Designing a minibinder against a DinB-like domain-containing protein

A tyrosine in a loop, next to a histidine and a glycine, is the landmark of this site on the target, a DinB-like domain-containing protein. Histidine-bearing helices and the tail of the chain lie nearby. Nothing here was measured: all structures and effects on binding are computational predictions.

Target sequence: MTIIDDREVIIGYYPRKLIPALHLEIDVDLSGKTSWLAEKYQNMVRATIRATQQLSDAQLQARLPWREHWTLRDLIIHILSFPELAWRSHTHGSMSTDDMRASDERLKDVVAADAIIEYGEDVRDTIIRFLQSEDTVAFDRVVPAHYGGEVTVLELLNIILSHSTHHLKQAYWFMENELGMRLQNPATEADLEGIATPEALF

Starting binder, 76 residues: MLEEVIEEFKKMGFDNPEDIFEFLKEIFKKFPIEELDEVYPELKKVFKEHIDDPEAQDIFDELAFVAFVMVKLENQ

Modelled complex:
Amino acid sequence: MTIIDDREVIIGYYPRKLIPALHLEIDVDLSGKTSWLAEKYQNMVRATIRATQQLSDAQLQARLPWREHWTLRDLIIHILSFPELAWRSHTHGSMSTDDMRASDERLKDVVAADAIIEYGEDVRDTIIRFLQSEDTVAFDRVVPAHYGGEVTVLELLNIILSHSTHHLKQAYWFMENELGMRLQNPATEADLEGIATPEALF
Amino acid sequence: MLEEVIEEFKKMGFDNPEDIFEFLKEIFKKFPIEELDEVYPELKKVFKEHIDDPEAQDIFDELAFVAFVMVKLENQ
């Protein structure tokens, strides 16, 4: 296994246990890591926005067969709000279950497609601006995450990129298989290259 | 084997998400990395059969997802 010079592997993979051991190499190449994350977040969020543009408000209220207490709107807000929560953690100090509940309350009225799109554009701009900021103090801040572990803000953003990408694939599946839609301009394999997600959608 | 792992899972409860997360990481680490994608959905299904609350199932899905991703990243 040759992982040293694979920039995509090093940038896209952020094992908690390996970060101290790899820190010197990552520090030397930090601009490459944040640049890759910014590119992938832009691809993922833009693709989520394009998918939302295909949806009527009624379709957004359709329930998910694998998570029946959620609608497609809830899934899309989940895709977009987790990056925002990860970003907020650099000032807020955590991305906890309580933070997720507070986010749900803040976003409760973001229901129609055009409101979701506007929110997604704001998230995209916020995340890109943060990743381009070179604020290494913010990136390296260690915060408790919703799964109970502690991670740096930058590591959290990388994990959340995978999480949102996975849910986007689920949204695509739902749109095609349950709503009978043909996807228009979905994220390509190149757009999502290097983002670790399970092959299983559910 | 699997039955013993299920019994261990049942004892843990959902009081501490980090304990569940670390348990899932240790389970996933036992498989060759090239088999993990095939095994992951089957293990999730088996464990979820022992979770009654739909919201707890959602929390479990989240923990399993992060454990999967971190194991993949650690084994590259």

The tyrosine is target Y147. Each round made several mutations together in the parent sequence, the best design up to that point, so no single mutation can be credited with an outcome. Mutations were carried forward only when a round improved on the parent.

Following E18A, L63I and F68W in round 1, the binder was predicted to bind more strongly. In its fourth helix, F68 had rested on target P198, and the larger tryptophan also covered A196 and T197, a plausible source of the gain. Binder I63 stayed against target Y147, while A18 kept touching target G148 but lost a backbone hydrogen bond to Y147. The binder settled differently, bringing its E62 against target F82. All three mutations entered the parent sequence.

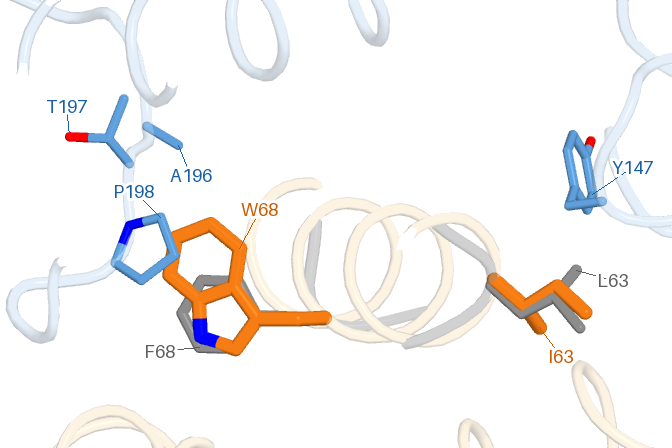
F68W and L63I by target Y147, A196, T197 and P198, with the old binder laid onto the new pose, old side chains gray, new ones orange and target residues blue. Throughout, dashed lines are the polar contacts of just the one model drawn; the text goes by what most predictions agree on, which may be fewer bonds.

In round 2, predicted affinity after F23V, E38Q and D58P stood below that of the parent sequence. Binder D58, in the fourth helix, had formed a salt bridge with target R67 and a hydrogen bond with H69. Proline offered neither and merely leaned on R67, which probably explains the drop. The other two positions made no lasting contact with the target.

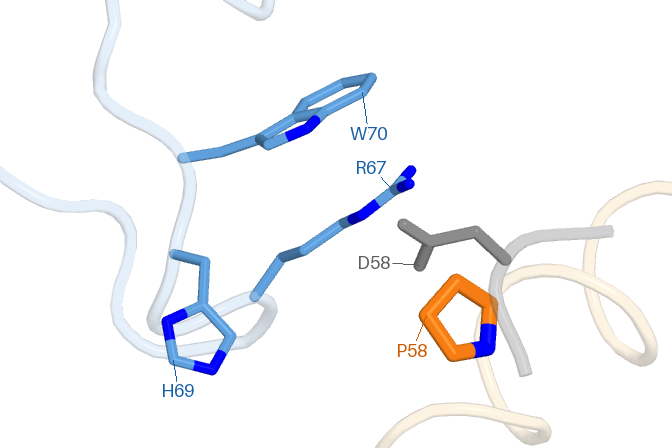
D58P beside target R67, H69 and W70.

Swapped into the parent sequence in round 3, D37N, I63V and M70I left modelled binding about the same. Asparagine removed a negative charge close to target E199, and valine still reached target Y147. Binder I70 traded target Y147 for L18 while keeping I159. Binder F28 and Y40 found target F202 as contacts with P198 and A200 fell away. Gains and losses may have cancelled, and the mutations were not kept.

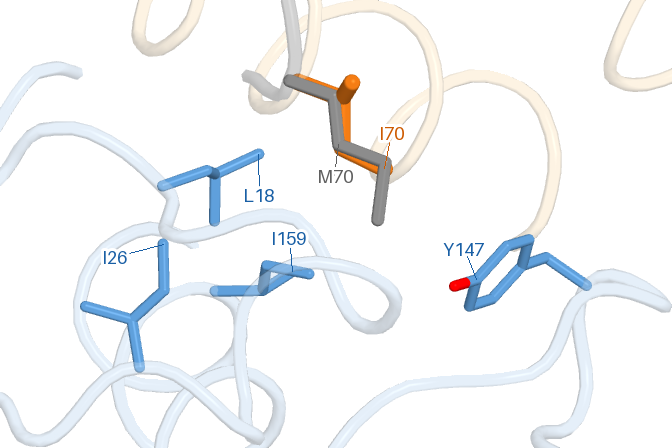
M70I among target L18, I26, Y147 and I159.

Following E22R, V39I and P54R in round 4, the binder was expected to bind about as strongly as before. Binder positions 22 and 39 stayed clear of the target, and the loop arginine lay against target H69 as the proline had. The parent stood unchanged.

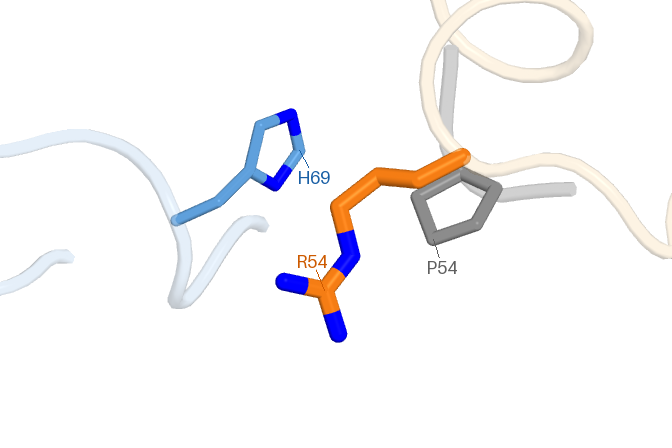
P54R next to target H69.

Computed affinity after P17I, D58Y and E74W in round 5 fell far below the parent's. Tyrosine at binder position 58 touched target R67 but lost the salt bridge and the bond to H69, again suggesting a need for the acid. Binder I17 made firmer contact with target Y147 than proline had, but binder I63 came away from that ring. Position 74 engaged nothing.

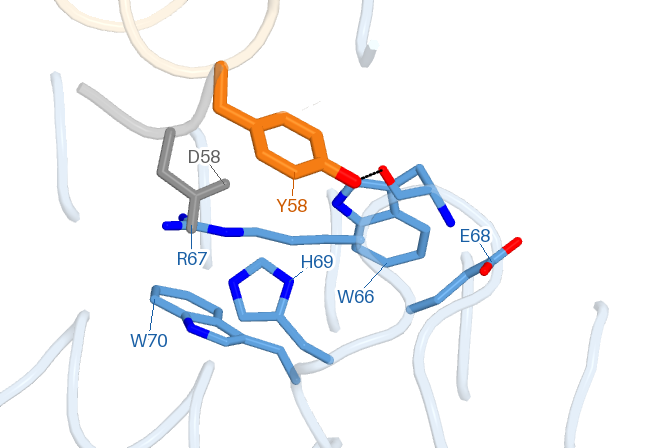
D58Y beside target W66, R67, E68, H69 and W70.

Introduced in round 6, F23V, V66N and E74L greatly impaired predicted binding. Only binder V66 had been at the interface, lying against target Y147 and I159. Asparagine lost I159, and binder M70 slipped off Y147. A polar amide probably suits this nonpolar patch poorly, although shrinking F23 could also have disturbed the binder's fold.

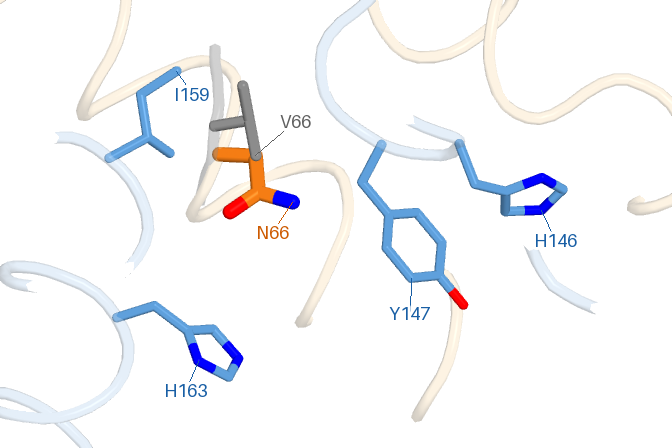
V66N among target H146, Y147, I159 and H163.

Following E22N, D58H and E62K in round 7, the binder was predicted to bind far more weakly. It could not be placed reliably on the target, so only the old contacts are informative. Binder E62 had hydrogen-bonded to target H78 and H163, whereas E22 had no steady partner. Reversing the charge at 62 while removing the acid facing target R67 likely undid both polar anchors.

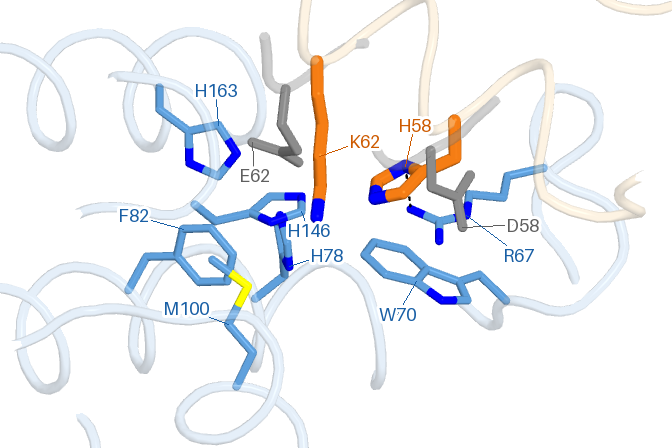
E62K and D58H with target R67, W70, H78, F82, M100, H146 and H163.

In round 8, predicted affinity after D37N, E55Q and L73Q stood above that of the parent sequence. Binder Q55, in a loop, gained a hydrogen bond to target R101, while Q73 only grazed target V9, E155 and N158. N37 removed the like charge near target E199, though it had also featured in the neutral round 3. As the binder repositioned, its A18 regained the backbone bond to target Y147 and its F28 met target F202, while its Y40 left P198. These mutations joined the parent sequence.

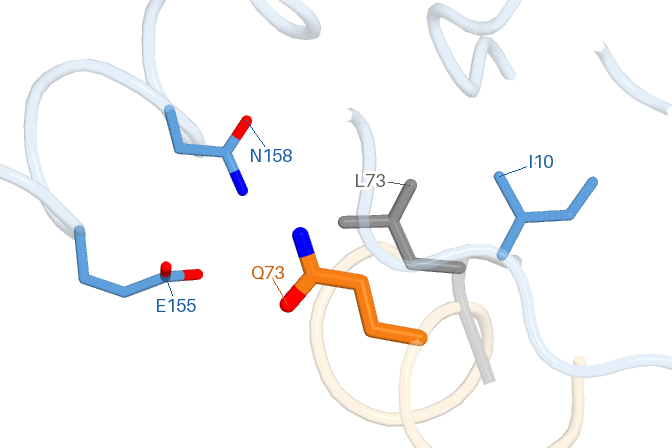
L73Q near target I10, E155 and N158, with the old binder laid onto the new pose.

Swapped into this new parent in round 9, F21L, K44L and M70I sharply reduced modelled binding. Binder L21, in the second helix, still touched target Y147, but without an aromatic ring, and I70 lost the methionine's contact with it. Position 44 stayed off the target. Since M70I had been tolerated in round 3, albeit in an earlier parent, suspicion leans toward F21L or the combination.

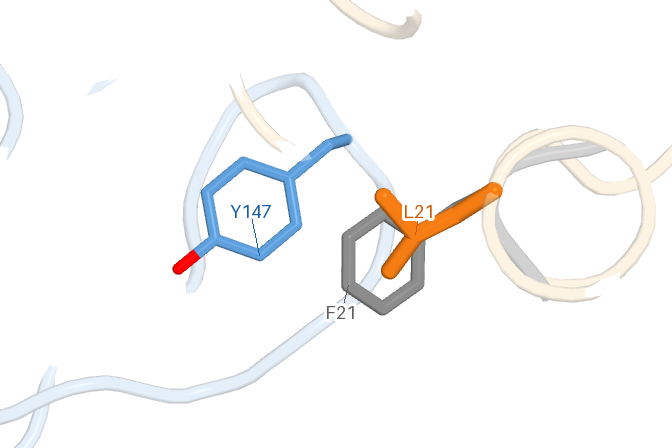
F21L against target Y147.

Following E62F, A64L and W68F in round 10, the binder was expected to bind much more weakly. Binder F62 lay against target H146, Y147, I160 and H163 but could not make the glutamate's hydrogen bonds. Binder L64 lost the alanine's contact with target F202, and F68 gave up both A196 and F202. The backbone bond to target Y147 also disappeared. Added nonpolar bulk apparently could not replace the original fit.

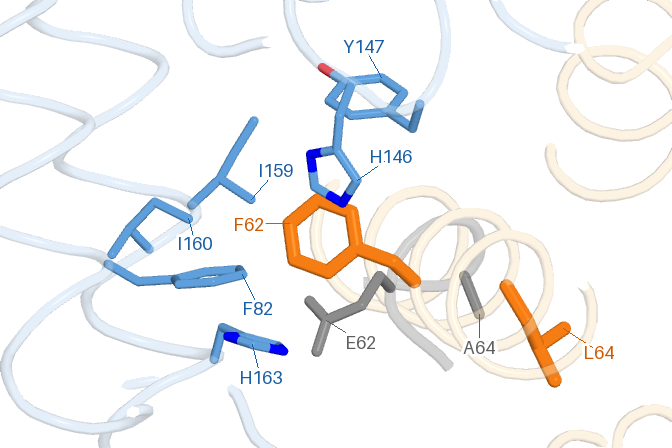
E62F and A64L with target F82, H146, Y147, I159, I160 and H163, the old binder laid onto the new pose.

Computed affinity after F65M, V66I and Q76E in round 11 lay far below the parent's. Binder F65 had spanned target S162, H163, H166, P198 and F202. Methionine kept most of these, exchanging S162 for H167, and I66 added target H163, while E76 let go of target V9. These modest changes hardly explain so large a loss. Altered shapes in the fourth helix may have displaced binder P17 and A18, which lost interactions with the Y147 loop.

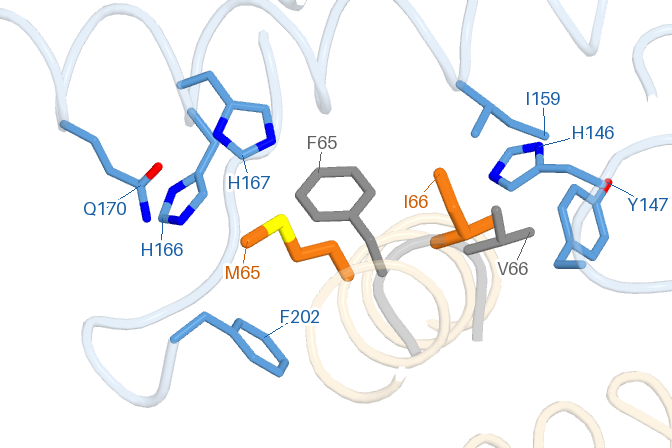
F65M and V66I with target H146, Y147, I159, H166, H167, Q170 and F202.

Introduced in round 12, F21H, E62M and M70I weakened predicted binding. Binder M62 touched target F82 and M100 and made a backbone hydrogen bond with H146, but the bonds to H78 and H163 were gone, a likely cost. Binder H21 remained against target Y147, while I70 again failed to reach it.

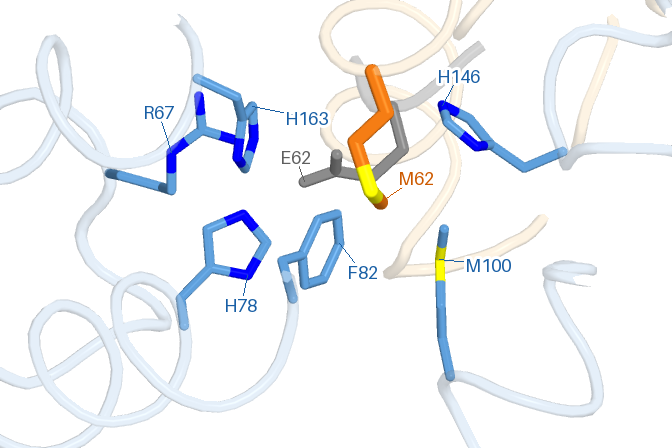
E62M among target R67, H78, F82, M100, H146 and H163.

Following Y40H, D53E and D58N in round 13, the binder was predicted to bind far more weakly. Binder E53 preserved the aspartate's salt bridge with target R101. N58 could hydrogen-bond to target R67 but lacked the charge and lost H69. In the third helix, H40 lost the tyrosine's hold on target L201 and F202, and binder F28 and I33 left F202 too. Either the missing charge or the uncovered tail could account for the drop.

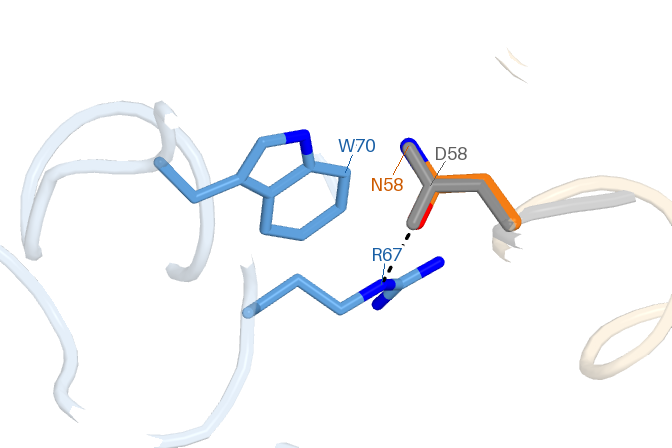
D58N by target R67 and W70, with the old binder laid onto the new pose.

In round 14, modelled affinity after F21K, F28V and M70L stood below that of the parent sequence. Binder K21 still lay along target Y147, but L70 only brushed it, and the backbone bond to that tyrosine vanished. The smaller V28 fell short of target F202, which binder I33 and W68 also left. Both aromatic target residues thus seemed less well enclosed.

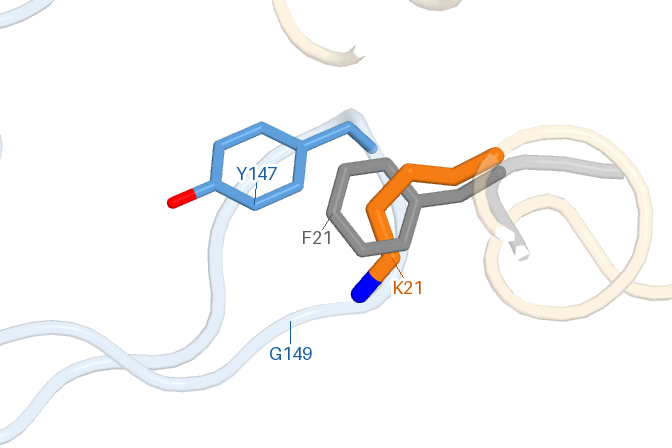
F21K beside target Y147 and G149.

Swapped into the parent sequence in round 15, F21R, F28E and D58N severely impaired predicted binding. No trustworthy arrangement of the complex emerged. Charged side chains had replaced the rings facing target Y147 and F202, and the acid facing target R67 was neutralized, so several supports probably failed at once.

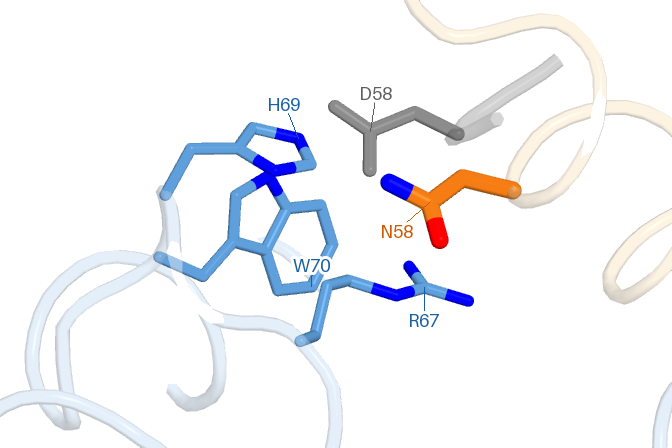
D58N with target R67, H69 and W70.

Following N37R, W68D and E74D in round 16, the binder was expected to bind more weakly. Binder W68 had covered target A196, T197, P198 and F202, whereas the small, charged aspartate scarcely reached P198, probably leaving the tail exposed. Binder R37 only skimmed target A200 and F202, and D74 had no partner. A new hydrogen bond from binder Q55 to target D104 did not appear to compensate.

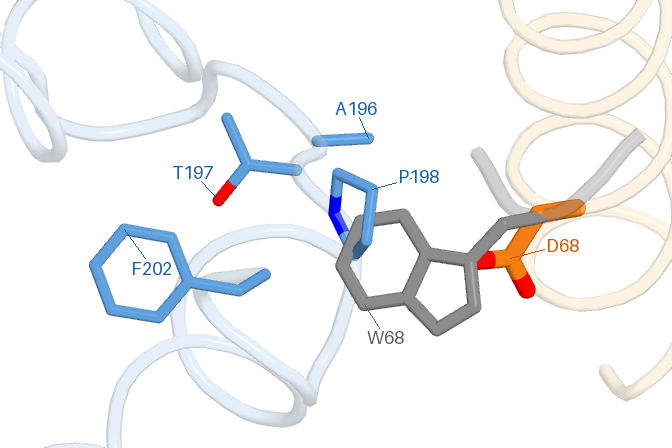
W68D facing target A196, T197, P198 and F202.

The best design overall came from round 8 and carried E18A, D37N, E55Q, L63I, F68W and L73Q. It was predicted to bind more strongly than the starting binder, with a confidently modelled interface.

Final sequence: MLEEVIEEFKKMGFDNPADIFEFLKEIFKKFPIEELNEVYPELKKVFKEHIDDPQAQDIFDEIAFVAWVMVKQENQ

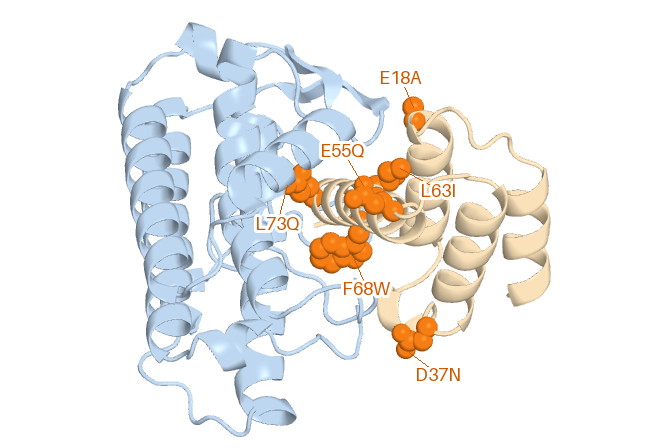
The final complex, with the target pale blue, the binder pale orange and the side chains that differ from the start as orange spheres.

The predictions favor a binder that surrounds target Y147 with nonpolar side chains, here F21, I63, V66 and M70, and bonds to its backbone through A18. They favor broad aromatic cover for the target's tail, from A196 to F202, supplied by binder F28, Y40, F65 and W68, with a small alanine at 64. The preferred polar anchors are binder D58 against target R67 and H69, and binder E62 against target H78 and H163, with binder D53 and Q55 meeting target R101. Although no mutation was tested alone, the predictions argue against replacing the acids at binder positions 58 and 62, shrinking or charging the aromatic residues, and putting a polar side chain at position 66.